Design review: a nanobody against a DUF3303 domain-containing protein

The target is a DUF3303 domain-containing protein from Pseudomonadota.

Target sequence: MLFIVSWSISSANRNSAIERFLKTGGAPPTGVKMLGRWHAVGGASGFGVAEASDPAAIQKWVLEWSDLMTMEVQAALTDEQIAPLLAAAVGKQ

Starting nanobody, numbered sequentially along its chain: EVQLVESGGGLVQPGGSLRLSCAASGFTISDYYMAWFRQAPGKEREFVAESQDEGYTIYGASVVGRFTMSRDDSKNTVYLQMNSLRAEDTAVYYCAARDADGYSSDYDYWGQGTLVTVSS

Computed backbone of the complex, before any changes:
Amino acid sequence: MLFIVSWSISSANRNSAIERFLKTGGAPPTGVKMLGRWHAVGGASGFGVAEASDPAAIQKWVLEWSDLMTMEVQAALTDEQIAPLLAAAVGKQ
Amino acid sequence: EVQLVESGGGLVQPGGSLRLSCAASGFTISDYYMAWFRQAPGKEREFVAESQDEGYTIYGASVVGRFTMSRDDSKNTVYLQMNSLRAEDTAVYYCAARDADGYSSDYDYWGQGTLVTVSS
Repeated sequence: MLFIVSWSISSANRNSAIERFLKTGGAPPTGVKMLGRWHAVGGASGFGVAEASDPAAIQKWVLEWSDLMTMEVQAALTDEQIAPLLAAAVGKQ
Repeated sequence: EVQLVESGGGLVQPGGSLRLSCAASGFTISDYYMAWFRQAPGKEREFVAESQDEGYTIYGASVVGRFTMSRDDSKNTVYLQMNSLRAEDTAVYYCAARDADGYSSDYDYWGQGTLVTVSS
């Protein structure tokens, strides 16, 4: 199951978030496979794509960071997963 | 009796290269996320790299583009190829492992470390 994970950091927490990132690499818990991670220019936000079979692993990742930043999680579909749903939606007109 | 044994540390000049090895015994590395950390004197331990299953690797911001982690499951060993070394890379380098099962953020096993000194 794919997830889009995005974050934002307040200026008050910037240094603490940088320090934890340098210490931990921002590595997620086991059970979470990071497929990519991007940092927005400006340094206050970013997003990544992750795969996990259990959303509890994603929630644990969020909880490791929620003291320093706001994280949002969205379940995501590939083109292959969404295509039949889209076809069915317009075919029922 | 799980053991992680690092080797390959030594003295190297700036701009040079070094390859570290970490031999694991008492468990199979294919069941683990394998990682490298480093600690310079008087500083906190810093993340260097972690190999997730199937080849995805996370790199620390200070080493990305210069260091490459790899694994050889047939030898139960992971490697750290360190290129373009700088004085600030001087540290004791530790191998670590965490079980791929469960939702672990802590490392179960640590090696004793190998010293890398980058000096002219």

Every structure and binding effect described here is a computational prediction, not a measurement.

(1) The first mutant has isoleucine in place of Tyr33, in the binder's CDR1, and its predicted affinity is far lower than that of the starting design. The tyrosine rests against target Thr30, while the mutant has no reliably modelled binding position. A short, branched side chain may lack the reach needed here. The starting design remains the incumbent.

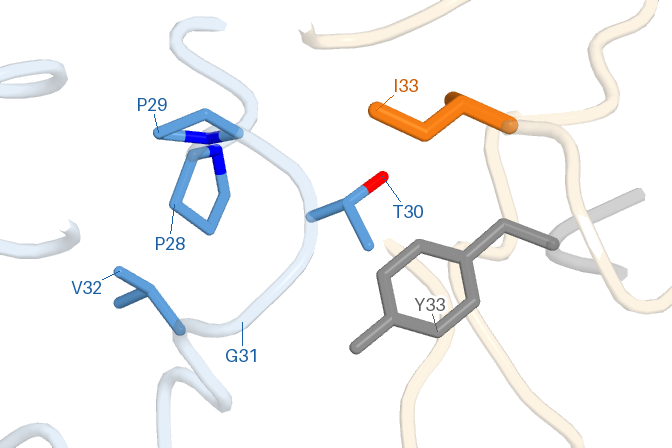
Isoleucine in place of binder Tyr33 near target Pro28 to Val32, with the old side chain gray, the new one orange and target residues blue. The close-ups each come from a single predicted structure, whose polar contacts are dashed; some don't hold up in repeat predictions, and the text doesn't count them.

(2) With aspartate in place of Tyr33 and isoleucine in place of Tyr56, in CDR2, the nanobody is predicted to bind much more weakly. The edits remove one aromatic ring from target Thr30 and another from target Met34 and Leu35. The new complex is too uncertain to show which loss matters.

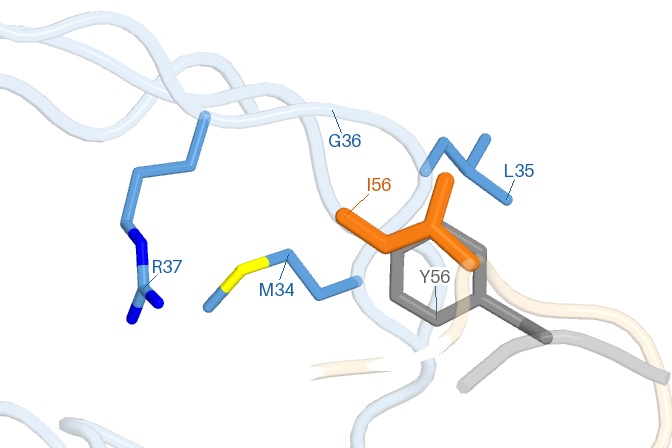
Isoleucine in place of binder Tyr56, with target Met34 to Arg37.

(3) Methionine in place of Tyr56, together with glutamine in place of Arg98 in CDR3, is predicted to be harmful. The arginine donates a hydrogen bond to the backbone of target Pro28 and lies against Thr30. Glutamine is shorter and may not span that distance, but the mutant cannot be placed with confidence, and neither edit is isolated.

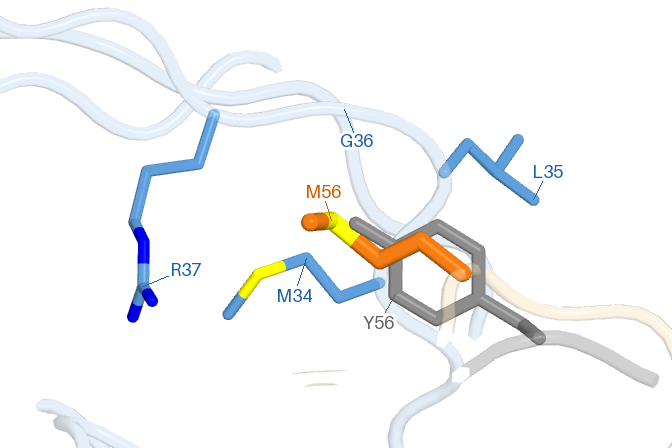
Methionine in place of binder Tyr56, with target Met34 to Arg37.

(4) This mutant puts tryptophan in place of Arg98 and tyrosine in place of Ser105. Predicted affinity is far lower. The original side chains form hydrogen bonds to the target's Pro28 backbone and Glu64, respectively. Bulky rings may fit these polar sites poorly, although no dependable structure emerges to confirm it.

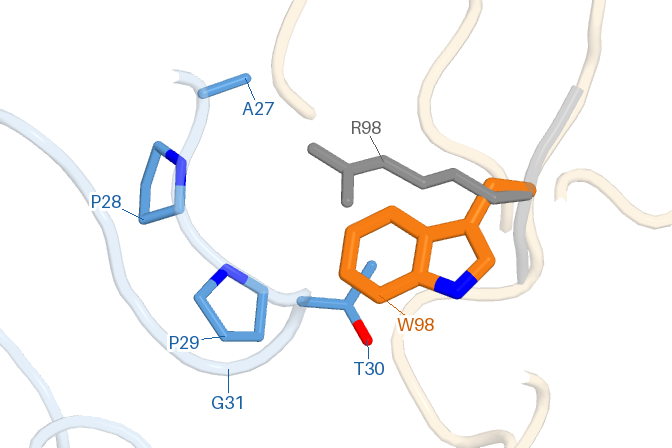
Tryptophan in place of binder Arg98, overlaid on the incumbent's pose, with target Ala27 to Gly31.

(5) Phenylalanine in place of Ile58 and aspartate in place of Ser105 give lower predicted affinity. Ile58, in CDR2, makes hydrophobic contact with target Ala27 and Met34. A ring could crowd that patch, or the aspartate could repel target Glu64. The mutant's uncertain placement leaves both possibilities open.

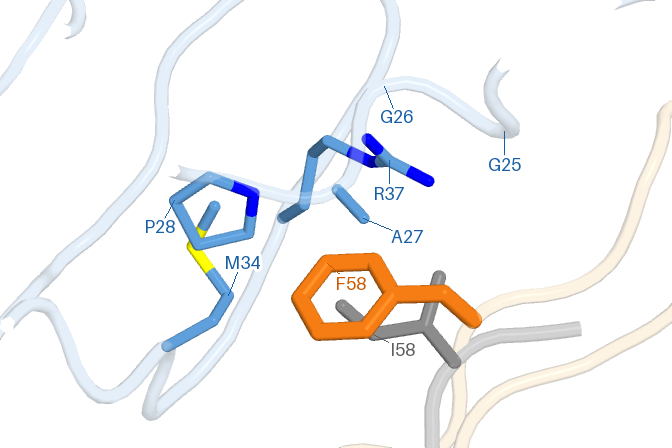
Phenylalanine in place of binder Ile58, with target residues including Ala27 and Met34.

(6) With glutamate in place of Asp99 and tyrosine in place of Gly102, the nanobody is predicted to bind more weakly. Both original CDR3 residues meet target Thr30 through backbone hydrogen bonds, which new side chains could in principle preserve. The mutant's contacts are unresolved, and the old ones do not explain the result.

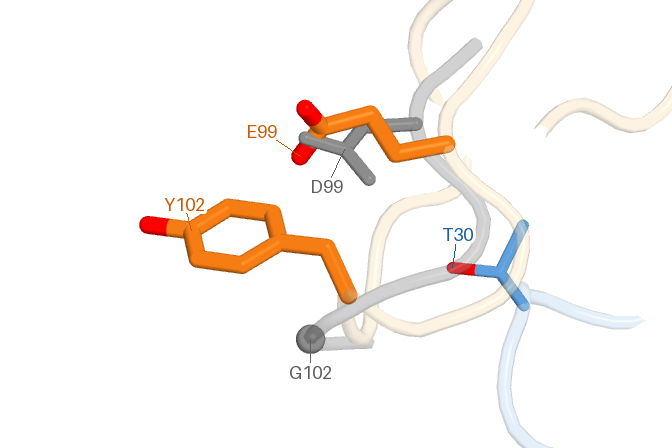
Glutamate in place of binder Asp99 and tyrosine in place of Gly102, with target Thr30.

(7) Phenylalanine in place of Tyr56, paired with leucine in place of Ser104, is predicted to be very harmful. The first edit removes only a hydroxyl from the ring beside target Met34 and Leu35. The second adds a branched hydrophobic group where the binder's backbone bonds to target Thr30. That might disturb the loop, but there is no trustworthy complex to assign the loss to either edit.

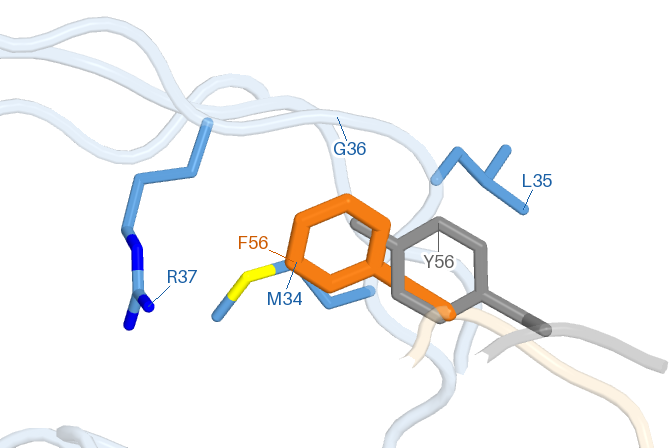
Phenylalanine in place of binder Tyr56, with target Met34 to Arg37.

(8) Glutamate in place of Gly102 is predicted to be harmless, with about the same affinity. The backbone hydrogen bond to target Thr30 survives, suggesting that it does not require glycine. The acidic side chain adds no contact, and the edit is not carried forward.

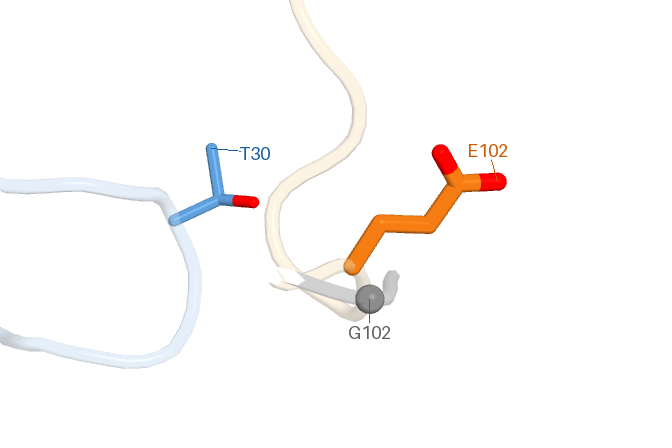
Glutamate in place of binder Gly102, with target Thr30.

(9) A mutant with serine in place of Gly102 and lysine in place of Ser105 is predicted to bind far more weakly. Lysine might seem a natural partner for target Glu64, yet no convincing complex forms. Since position 102 keeps its bond to target Thr30 even as glutamate, suspicion falls on the loss of Ser105, though this pair cannot prove it.

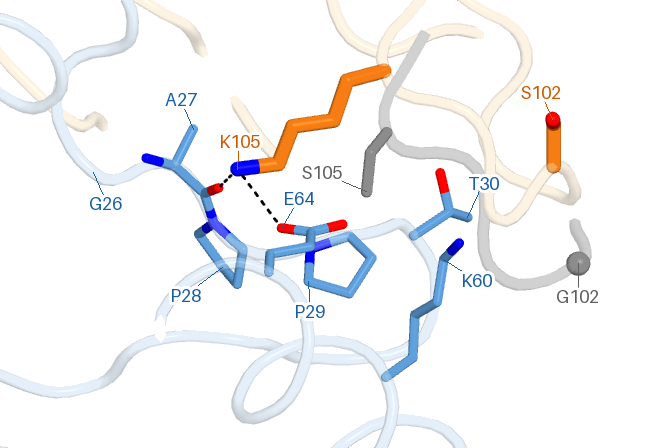
Serine in place of binder Gly102 and lysine in place of Ser105, with target residues including Thr30, Lys60 and Glu64.

(10) With proline in place of Ala100, predicted affinity is much lower. The alanine only grazes target Thr30 and Gly31, so little direct contact is at stake, yet the mutant finds no clear binding position. Proline restricts the backbone and removes its amide hydrogen, which may distort CDR3.

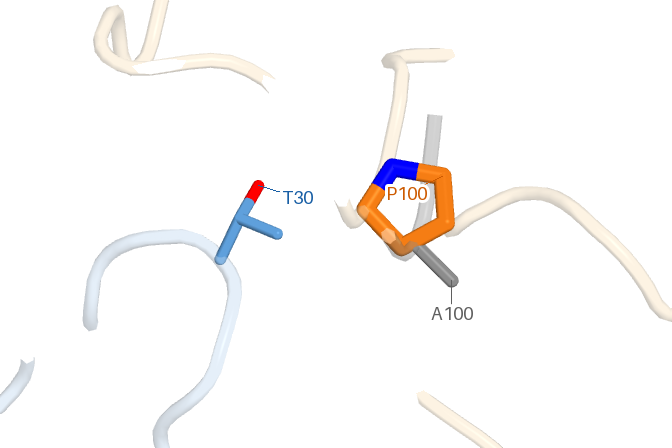
Proline in place of binder Ala100, with target Thr30.

(11) Histidine in place of Asp101 and serine in place of Tyr103 are together predicted to be harmful. Asp101 hardly reaches target Thr30, whereas Tyr103 hydrogen-bonds to target Asp54 and lies across Asp54, Ala57 and Lys60. Serine may be too small to cover that patch, but the new contacts cannot be read reliably.

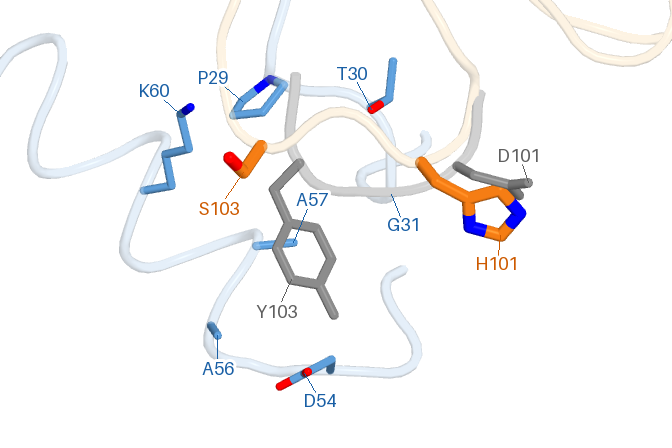
Histidine in place of binder Asp101 and serine in place of Tyr103, overlaid on the incumbent's pose, with target residues including Thr30, Asp54, Ala57 and Lys60.

(12) With serine in place of Tyr56, the nanobody is predicted to bind more tightly. The ring's packing against target Met34 and Leu35 gives way to contact with target Lys33 and a hydrogen bond to the Met34 backbone. Binder Asp53 also comes to rest on Lys33. A smaller side chain may let CDR2 settle closer to this target strand. This mutant becomes the incumbent.

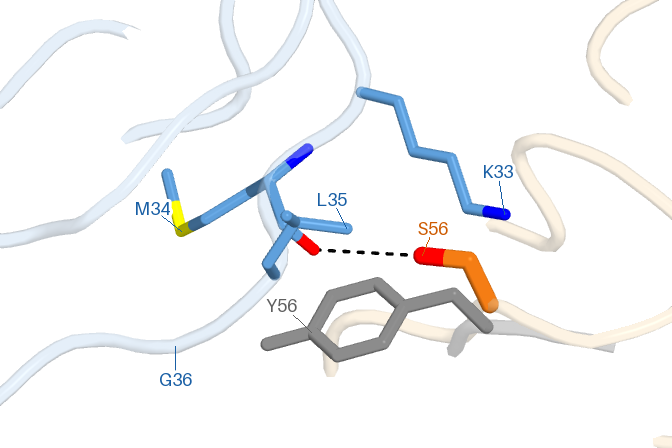
Serine in place of binder Tyr56, with target Lys33 to Gly36.

(13) Asparagine in place of Ser105 is predicted to be very harmful. The serine hydrogen-bonds to Glu64 on a target helix, and although asparagine can also donate such bonds, the mutant has no well-defined docking. This single edit suggests that the site needs serine's small size or exact geometry as well as polarity.

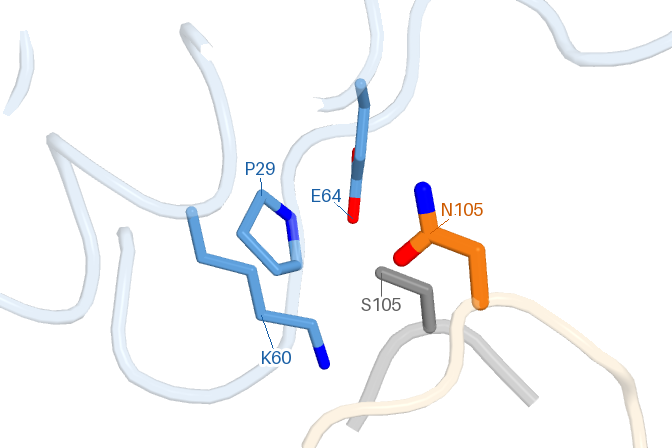
Asparagine in place of binder Ser105, with target Pro29, Lys60 and Glu64.

(14) The next mutant has isoleucine in place of Tyr33 and arginine in place of Asp99, and its predicted affinity is far lower. In the incumbent, Tyr33 touches target Thr30 and hydrogen-bonds to the Val32 backbone, while Asp99 makes a backbone bond to Thr30. The new arrangement is uncertain. Isoleucine has no side-chain hydrogen-bonding group and, judging by the first mutant, could account for the loss alone.

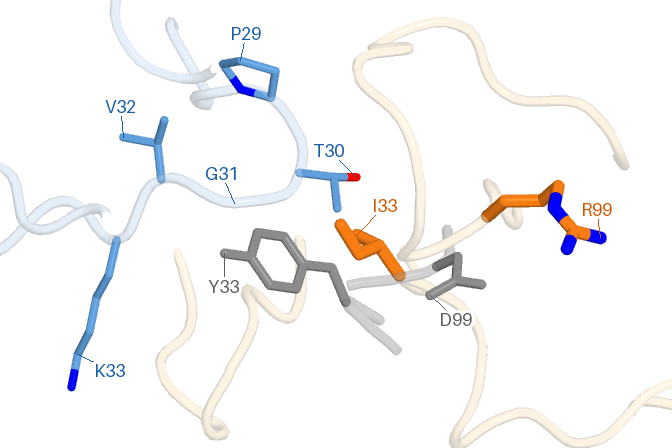
Isoleucine in place of binder Tyr33 and arginine in place of Asp99, with target Pro29 to Lys33.

(15) Asparagine in place of Ala100 leaves predicted affinity essentially unchanged. Like alanine, it only brushes target Thr30 and Gly31, and a new hydrogen bond from binder Gln52 to the target's Val32 backbone brings no evident benefit. This tolerance fits the idea that proline's problem lies in the backbone. The edit is not kept.

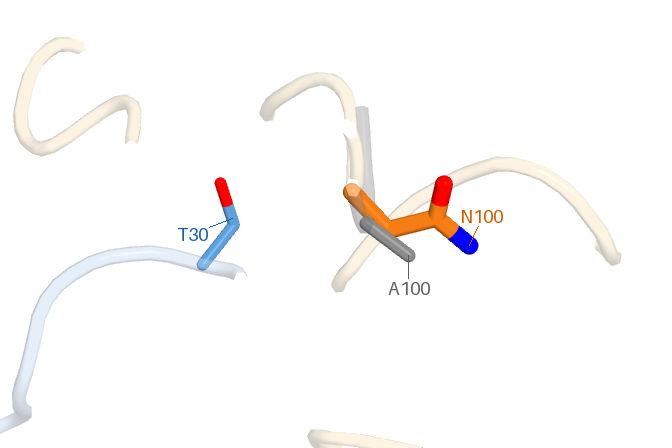
Asparagine in place of binder Ala100, with target Thr30.

(16) Arginine in place of Tyr33, combined with alanine in place of Ser56, is predicted to be helpful. Arginine preserves the contact with target Thr30 and the bond to the Val32 backbone, suggesting that reach and a hydrogen-bond donor matter more than a ring. Alanine gives up the bond to target Met34 and scarcely meets Lys33. Elsewhere, binder Phe47, Gln52 and Tyr103 gain packing against target Ala27, Lys33 and Lys60, respectively, while binder Asp53 loses a salt bridge to Lys33 and Tyr103 a backbone bond to Lys60. Neither edit can be credited alone, and both pass into the new incumbent.

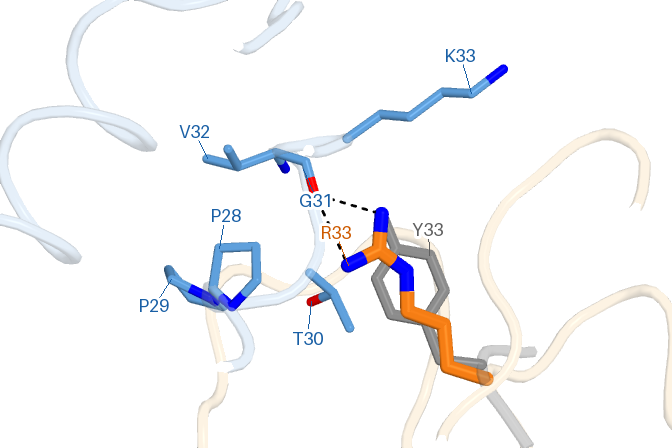
Arginine in place of binder Tyr33, with target Pro28 to Lys33.

(17) With serine in place of Arg98, the nanobody is predicted to bind much more weakly. No credible complex is found. Serine is probably too short to reproduce either the hydrogen bond to the target's Pro28 backbone or the contact with Thr30.

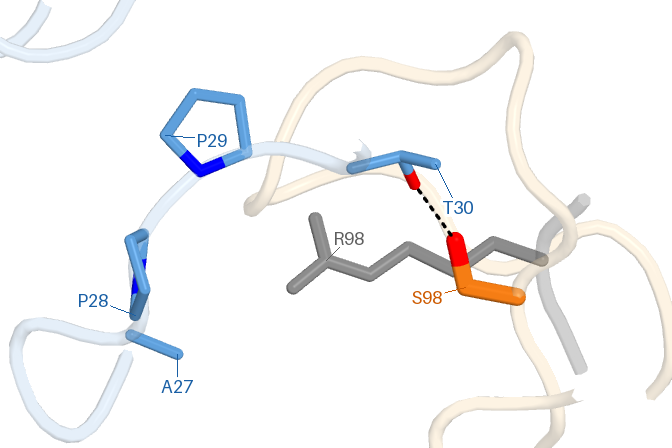
Serine in place of binder Arg98, with target Ala27 to Thr30.

(18) This mutant has isoleucine in place of Tyr103 and glutamine in place of Ser104. Predicted affinity is higher. Isoleucine loses the tyrosine's hydrogen bonds to target Thr30 and Asp54, but covers target Ala56 as well as Asp54, Ala57 and Lys60, a largely helical patch whose alanines plausibly suit an aliphatic partner. Glutamine retains the backbone bonds to Thr30 and adds packing against it, while binder Gly102 gains a backbone-to-backbone bond with target Gly31. The edits' separate contributions are unknown, and both are kept.

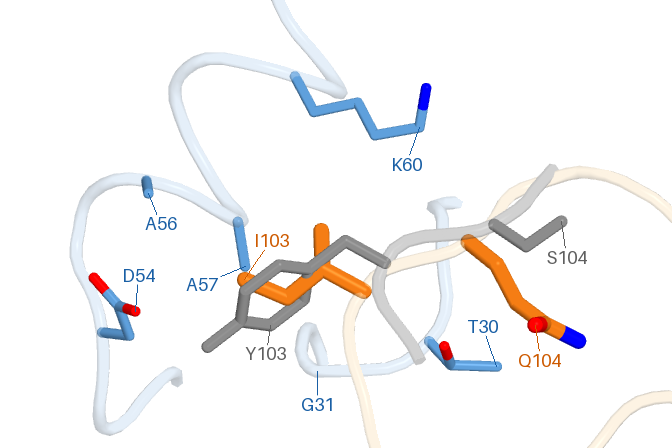
Isoleucine in place of binder Tyr103 and glutamine in place of Ser104, with target Thr30, Gly31, Asp54, Ala56, Ala57 and Lys60.

(19) Methionine in place of Arg98 and valine in place of Ser105 are together predicted to be very harmful. The mutant's position is unresolved, but neither nonpolar side chain can donate the original hydrogen bonds to the target's Pro28 backbone and Glu64, which probably explains the loss. The incumbent stands.

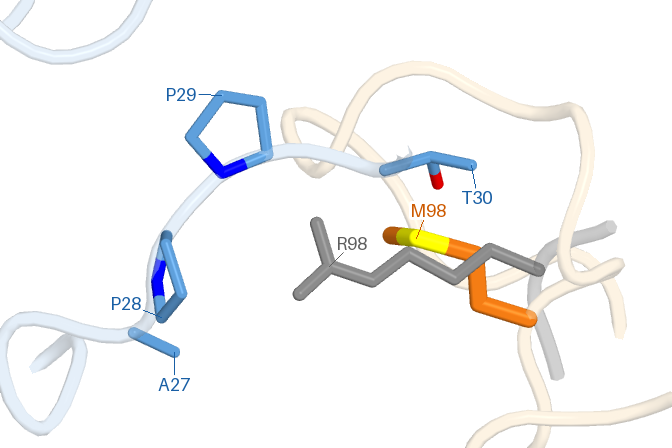
Methionine in place of binder Arg98, with target Ala27 to Thr30.

The best design is mutant 18, which differs from the start at Arg33, Ala56, Ile103 and Gln104. Its predicted affinity is far higher than the starting design's, and its interface is modelled with confidence.

Final nanobody: EVQLVESGGGLVQPGGSLRLSCAASGFTISDYRMAWFRQAPGKEREFVAESQDEGATIYGASVVGRFTMSRDDSKNTVYLQMNSLRAEDTAVYYCAARDADGIQSDYDYWGQGTLVTVSS

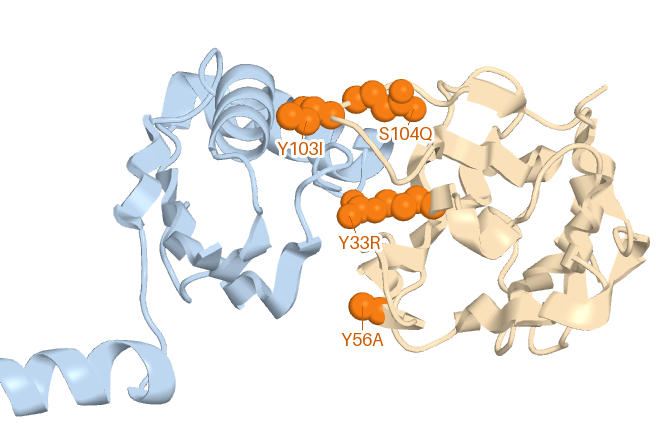
The whole final complex, with the target pale blue, the binder pale orange and the side chains that differ from the start as orange spheres.

The predictions favor a binder that grips the target loop from Pro28 to Val32, centered on Thr30. Long hydrogen-bond donors at binder positions 33 and 98, both arginine in the best design, reach the loop's backbone, while binder residues 102 and 104 hold it through their own backbones. Beside the loop, they favor serine at binder position 105 for target Glu64 and a sizable hydrophobic residue at 103 for the Asp54 to Lys60 patch, with isoleucine doing best alongside Gln104.

Along the target's Lys33 and Met34 strand, the predictions favor a small residue at binder position 56. Nearby, binder Gln52 and Ile58 engage Met34, and binder Glu54 forms a salt bridge with Lys33. The framework also contributes, though no edit tests it: binder Glu44 pairs with target Lys23, Phe47 bonds to the backbone of target Leu22 and Lys23, and Ala61 rests on target Phe21. The predictions argue against replacing binder Arg98 or Ser105, putting isoleucine at position 33, or introducing proline at position 100.